# Mutating a minibinder against a DNA repair methyltransferase

The starting design is a 70-residue, three-helix minibinder that rests its second and third helices against the methylated-DNA--protein-cysteine methyltransferase of a Woeseiaceae bacterium. Every structure and binding outcome here comes from prediction, not measurement.

The target sequence: MKKNSITHYCYLDSPLGKLMLAGDKDFLKLIEFLDQKKEKKPEKNWIYSASRFKHENDELIRYFEGELKNFSVKCHITGTAFQTKVLNELKTIPYGKTMSYSDVADRIGHPKAYRAVGSANGKNRLPIIFPCHRVISNNGELGGFSGGLSIKRKLLELELKHA

The starting binder: SEIIELLIEFTEDAIEYVKKHGDGDEDDKEFISDLKGYLGDLEDNKDSDNESDIADFLLIILDAIEDYFQ

Helix 2 of the binder presents acidic side chains to a positively charged stretch of the target. Binder E30 pairs with target R125, D34 with target K123, and D41 and D44 with target R115. Helix 3 runs from the target's K112 and H110, past F82, to the loop residue T80.

Each step mutates the template, meaning the best design so far. Mutations carry forward only when they improve on it.

1. What happens with G40S and A64K together? The backbone of binder G40 hydrogen-bonds to target R115, while A64 only grazes target T80. The variant is a poorer predicted binder. S40 keeps the backbone bond and K64 rests on T80, but the binder loses its hydrogen bond to target Y114 and its salt bridge to target K112. Those losses may outweigh the added packing, and either mutation could be responsible.

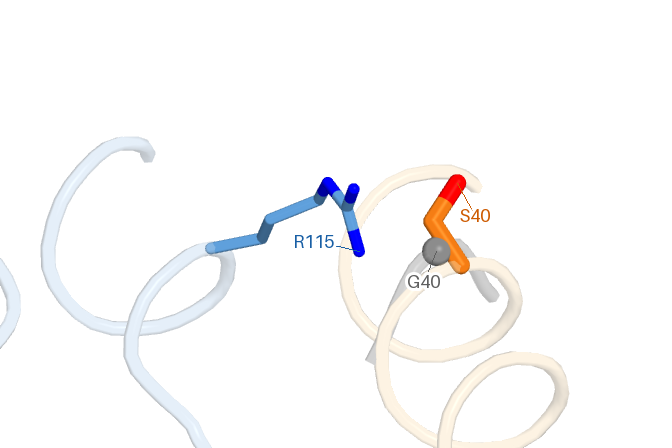
G40S beside target R115, with the old residue in gray, the new one in orange and the target's residues in blue. In every panel, a dashed line is a polar contact in that particular model; the text goes by what most predictions agree on, which may be fewer bonds.

2. What does D53L do to a position that forms a salt bridge with target K112? Predicted binding is about the same, so the template stays. Leucine still lies against K112, and the pose shifts: binder D56 gains a bond to the K112 backbone while helix 2 gives up some polar contacts. The gains and losses seem to cancel.

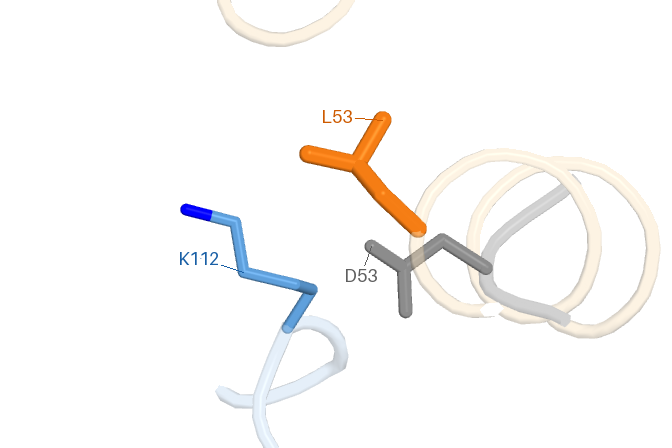
D53L next to target K112.

3. How does the design respond to D34Q with G40E? Binder D34 hydrogen-bonds to target Q83 and S119 and pairs with K123, while G40 meets target R115 through its backbone. The result is a poorer predicted binder. E40 forms a salt bridge with R115, but Q34 hardly reaches the aspartate's partners, and the bond to target Y114 disappears. The new charge pair may not repay those losses.

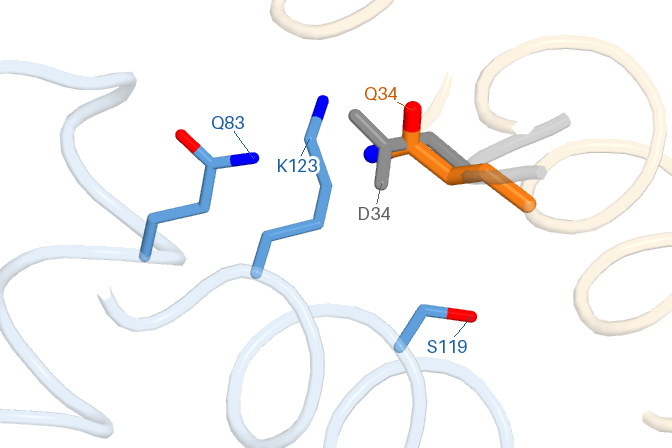
D34Q among target Q83, S119 and K123.

4. What about D34L with A64H? These replace the same polar contacts at D34 and the faint touch of A64 on target T80. This too is a poorer predicted binder. L34 lies against target Q83, S119 and A120, and H64 reaches target F82. Leucine's side chain cannot form hydrogen bonds or salt bridges, a plausible cost, though its effect cannot be separated from the histidine's.

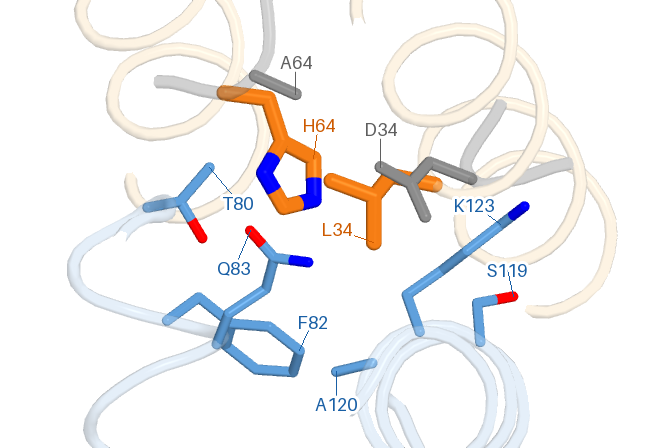
D34L and A64H with target T80, F82, Q83, S119, A120 and K123.

5. What does I60K do where the binder's isoleucine sits against target F82? It gives a far poorer predicted binder, with no reliable bound pose. A likely reason is that the aromatic ring needs a nonpolar partner, and lysine brings a charge that is costly to take out of water.

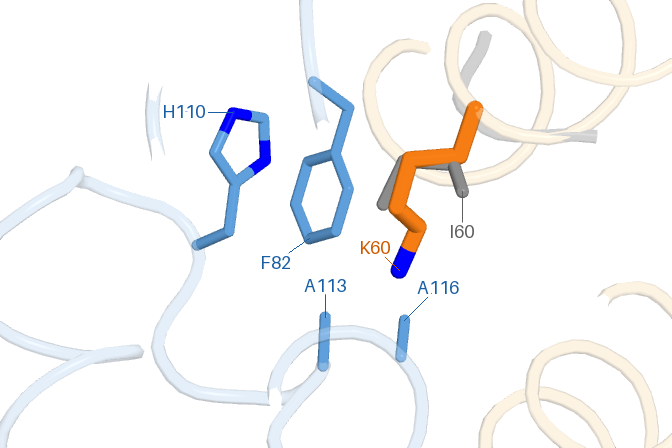
I60K with target F82, H110, A113 and A116.

6. Does D67H change anything at a position that leans on target T80? The prediction is essentially level, and the mutation is not kept. Histidine covers target G79 as well as T80, and new hydrogen bonds appear elsewhere, but the salt bridge to target K112 goes. Broader contact does not automatically bring a gain.

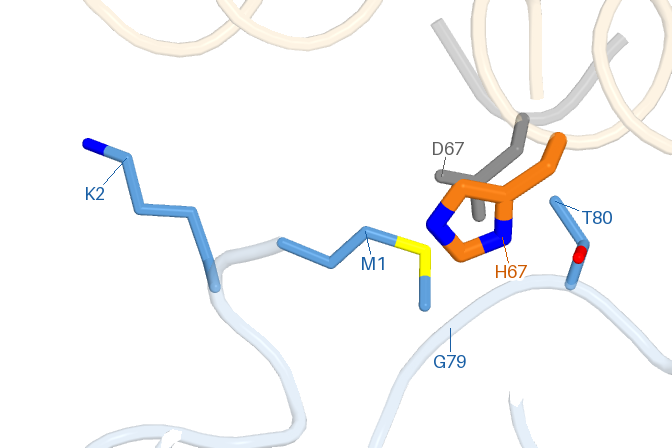
D67H near target M1, K2, G79 and T80.

7. What follows from T11S and D49E? Binder T11 lies in helix 1 and D49 in a loop, neither in lasting contact with the target. The pair makes a poorer predicted binder. The new residues do not engage the target either, so the contacts leave this result unexplained.

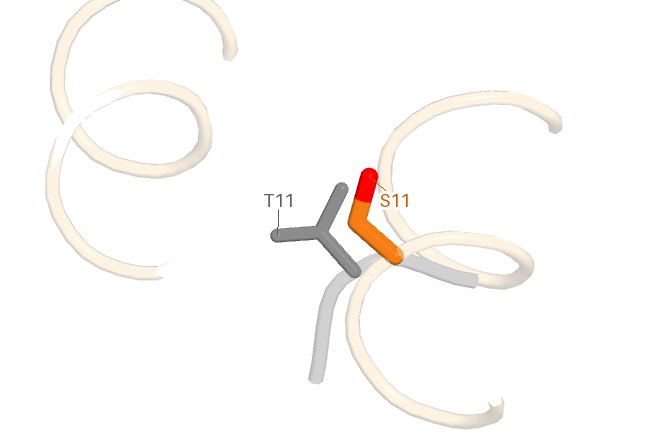
T11S, with no target residue near enough to show.

8. How do E30D and D67Y fare together? Binder E30 touches target K123 and pairs with R125, while D67 rests on target T80. The variant is a better predicted binder and becomes the template. The shorter D30 keeps both partners and adds a backbone hydrogen bond to K123. Y67 spreads across target G79 and T80 and bonds to the G79 backbone. Salt bridges from binder D41 and D53 are lost, but a ring lying on this loop may help compensate. This step alone cannot divide the credit.

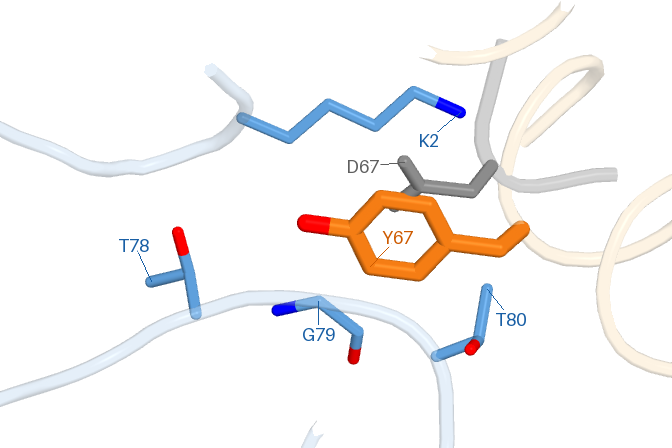
D67Y with target K2, T78, G79 and T80.

9. What does D34Q do on its own? In this template, D34 hydrogen-bonds to target Q83 and pairs with target K123. Predicted binding hardly moves, and D34 stays. Glutamine merely rests on Q83, while binder Y38 reaches target F82 and D53 regains its salt bridge. The charge at 34 thus looks dispensable here, which cautions against blaming step 3 on D34Q alone.

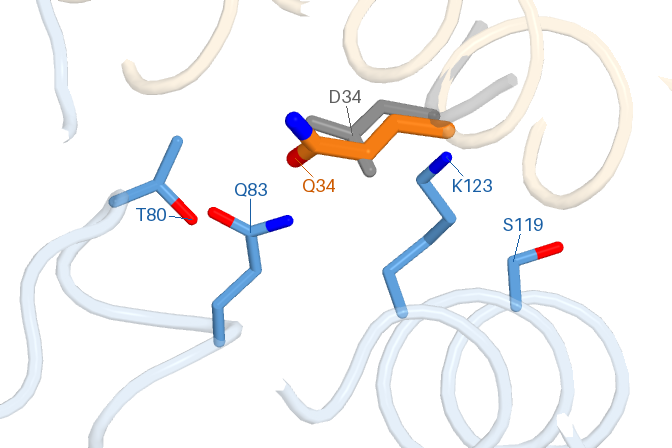
D34Q with target T80, Q83, S119 and K123.

10. What comes of combining G37D and D41N? Binder G37 skims target R115, A116 and S119, while D41 hydrogen-bonds to the backbone of target Y114, R115 and A116. The combination is a far poorer predicted binder. D37 bonds to S119, and N41 bonds to the target backbone at K112 and A116 but no longer at Y114 or R115. Those two residues begin a helix, where exposed backbone NH groups welcome a negative charge. Neutral asparagine probably serves them less well, though D37 may also contribute.

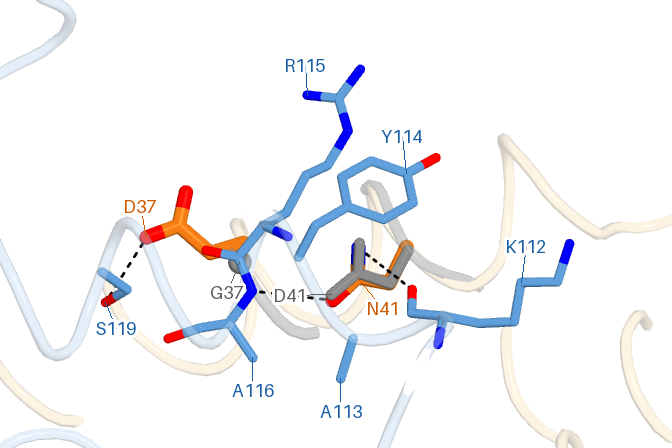
D41N and G37D beside target K112 through A116 and S119.

11. And D41I with D53V? Binder D41 holds the start of that target helix, and D53 touches target K112. This is a far poorer predicted binder, which cannot be placed on the target with confidence. Since a nonpolar residue at 53 is tolerated in step 2, suspicion falls on I41, whose side chain cannot accept hydrogen bonds.

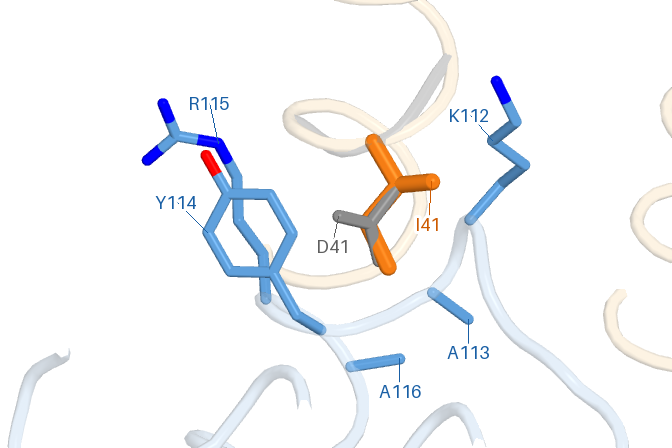
D41I laid onto the earlier design's pose, with target K112 through A116.

12. What is the effect of L58A with D63E? Binder L58 has no persistent target partner, while D63 touches target T80 and A81 and bonds to the backbone of A81 and F82. The outcome is a better predicted binder, and both mutations join the template. E63 keeps the T80 contact and the F82 bond, and A58 stays out of the interface. Helix 2 gains hydrogen bonds to target R115, S119 and K123, while other contacts lapse, including the salt bridge to target R125. The binder may be settling differently, but the contacts offer no clear cause.

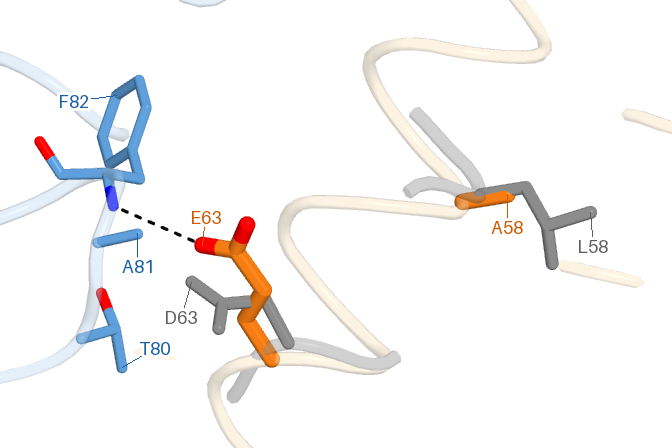
D63E and L58A with target T80, A81 and F82.

13. What happens when Y67D restores the original aspartate? The tyrosine currently lies against target K2, G79 and T80. The reversal is a poorer predicted binder, so Y67 stays. Aspartate reaches only T80. This isolates the tyrosine's value and suggests that its broad ring suits the loop, in a way that the smaller histidine of step 6 apparently does not match.

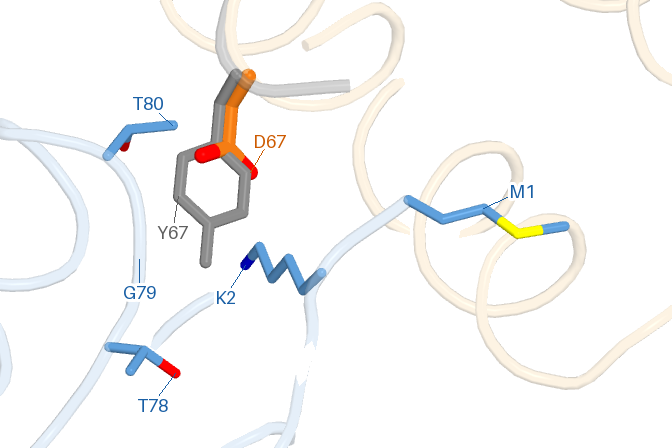
Y67D near target M1, K2, T78, G79 and T80.

14. Where do D53I and Y68K lead? Binder D53 rests on target K112, and Y68 just brushes target K2. They yield a poorer predicted binder. I53 still touches K112, K68 finds no steady partner, and some packing is even gained nearby. The contacts do not account for the decline.

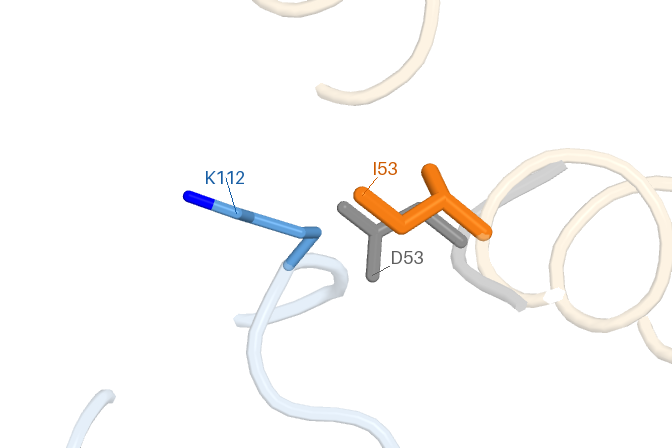
D53I beside target K112.

15. How does the interface take D41W? In this template, D41 pairs with target R115 and hydrogen-bonds to the backbone of R115 and A116. The variant is a far poorer predicted binder, and no dependable pose emerges. As a lone mutation, it shows that position 41 matters in its own right. Tryptophan probably both crowds the site and removes the charge that suits it.

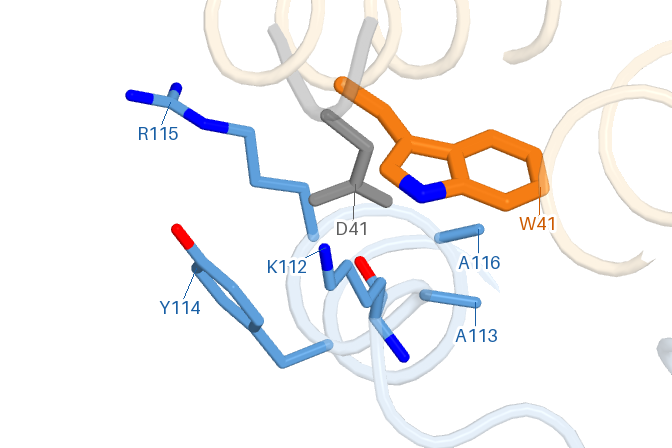
D41W with target K112 through A116.

16. What does D25S do in a binder loop that makes no regular contact with the target? Predicted binding is about unchanged, and the template keeps D25. Serine also stays clear of the target, so this charge seems to contribute little.

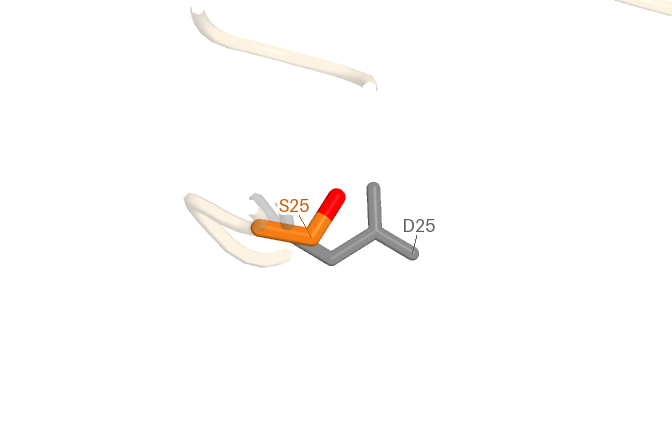
D25S, with no target residue within drawing range.

17. What do D41V and I60Y do together? Binder D41 engages target R115 and the neighboring backbone, and I60 sits on target F82. They make a far poorer predicted binder. V41 touches target A113 and A116 but forms none of the aspartate's polar bonds. Y60 keeps F82, reaches A113 and hydrogen-bonds to target H110. Given the other results at 41, losing aspartate is the likelier cause, though the tyrosine is not tested alone.

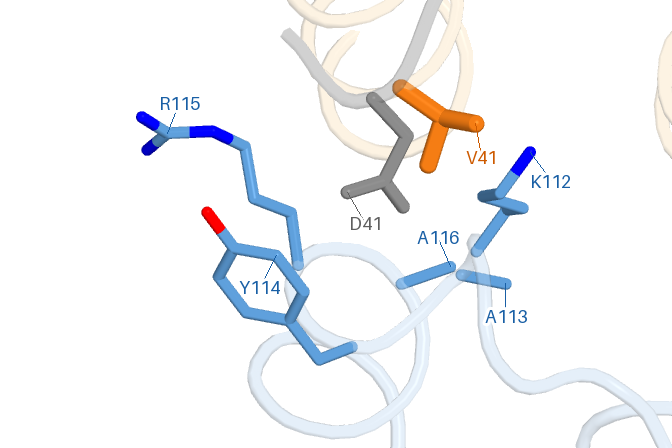
D41V with target K112 through A116.

18. What does G37N do where the binder's glycine only skims target R115 and A116? It makes a better predicted binder and enters the template. Asparagine settles against target R115 and S119, and binder F57 gains contact with target A113, although S33 loses its bond to target K123. The new side chain probably fills space that glycine leaves empty. The similarly sized aspartate of step 10 comes with a charge and with D41N, so it is no direct comparison.

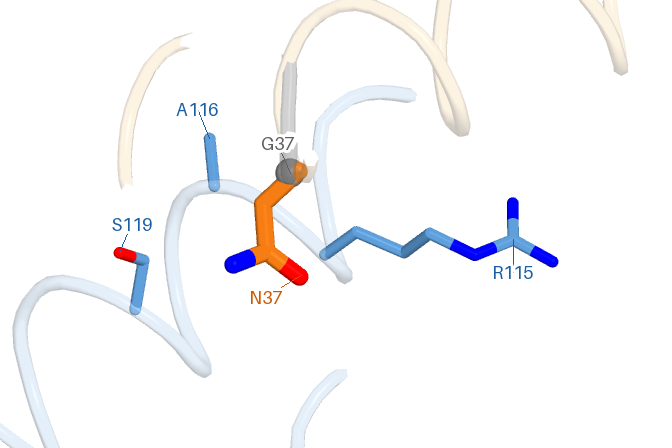
G37N beside target R115, A116 and S119.

The best design overall is the one from step 18, carrying E30D, G37N, L58A, D63E and D67Y. It is a far better predicted binder than the start, and its interface is modelled with confidence.

Its sequence: SEIIELLIEFTEDAIEYVKKHGDGDEDDKDFISDLKNYLGDLEDNKDSDNESDIADFALIILEAIEYYFQ

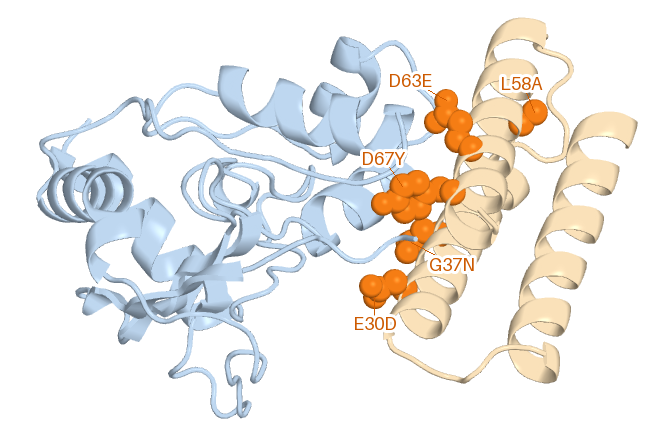
The final complex, with the target in pale blue, the binder in pale orange and the side chains that differ from the start as orange spheres.

So what does this target want from a binder? Above all, the predictions favor aspartate at binder position 41, where it accepts hydrogen bonds from the backbone of target R115 and A116. Every variant that replaces it fares far worse. They also favor a nonpolar side chain such as isoleucine at 60 against target F82, tyrosine at 67 over target G79 and T80, and asparagine at 37 against target R115 and S119.

Around these, the favored design keeps an acidic rim: D34 meets target Q83, S119 and K123, D44 meets target Y114 and R115, D56 meets target H110, and E63 meets the backbone of target F82. Some of this is negotiable, since single mutations at 34 and 53 leave predicted binding about level, and D30, A58 and E63 are supported only as members of pairs. The predictions argue against hydrophobic or bulky residues at 41, against lysine at 60, and against assuming that extra contacts elsewhere can make up for losing the aspartate at the start of the target's helix.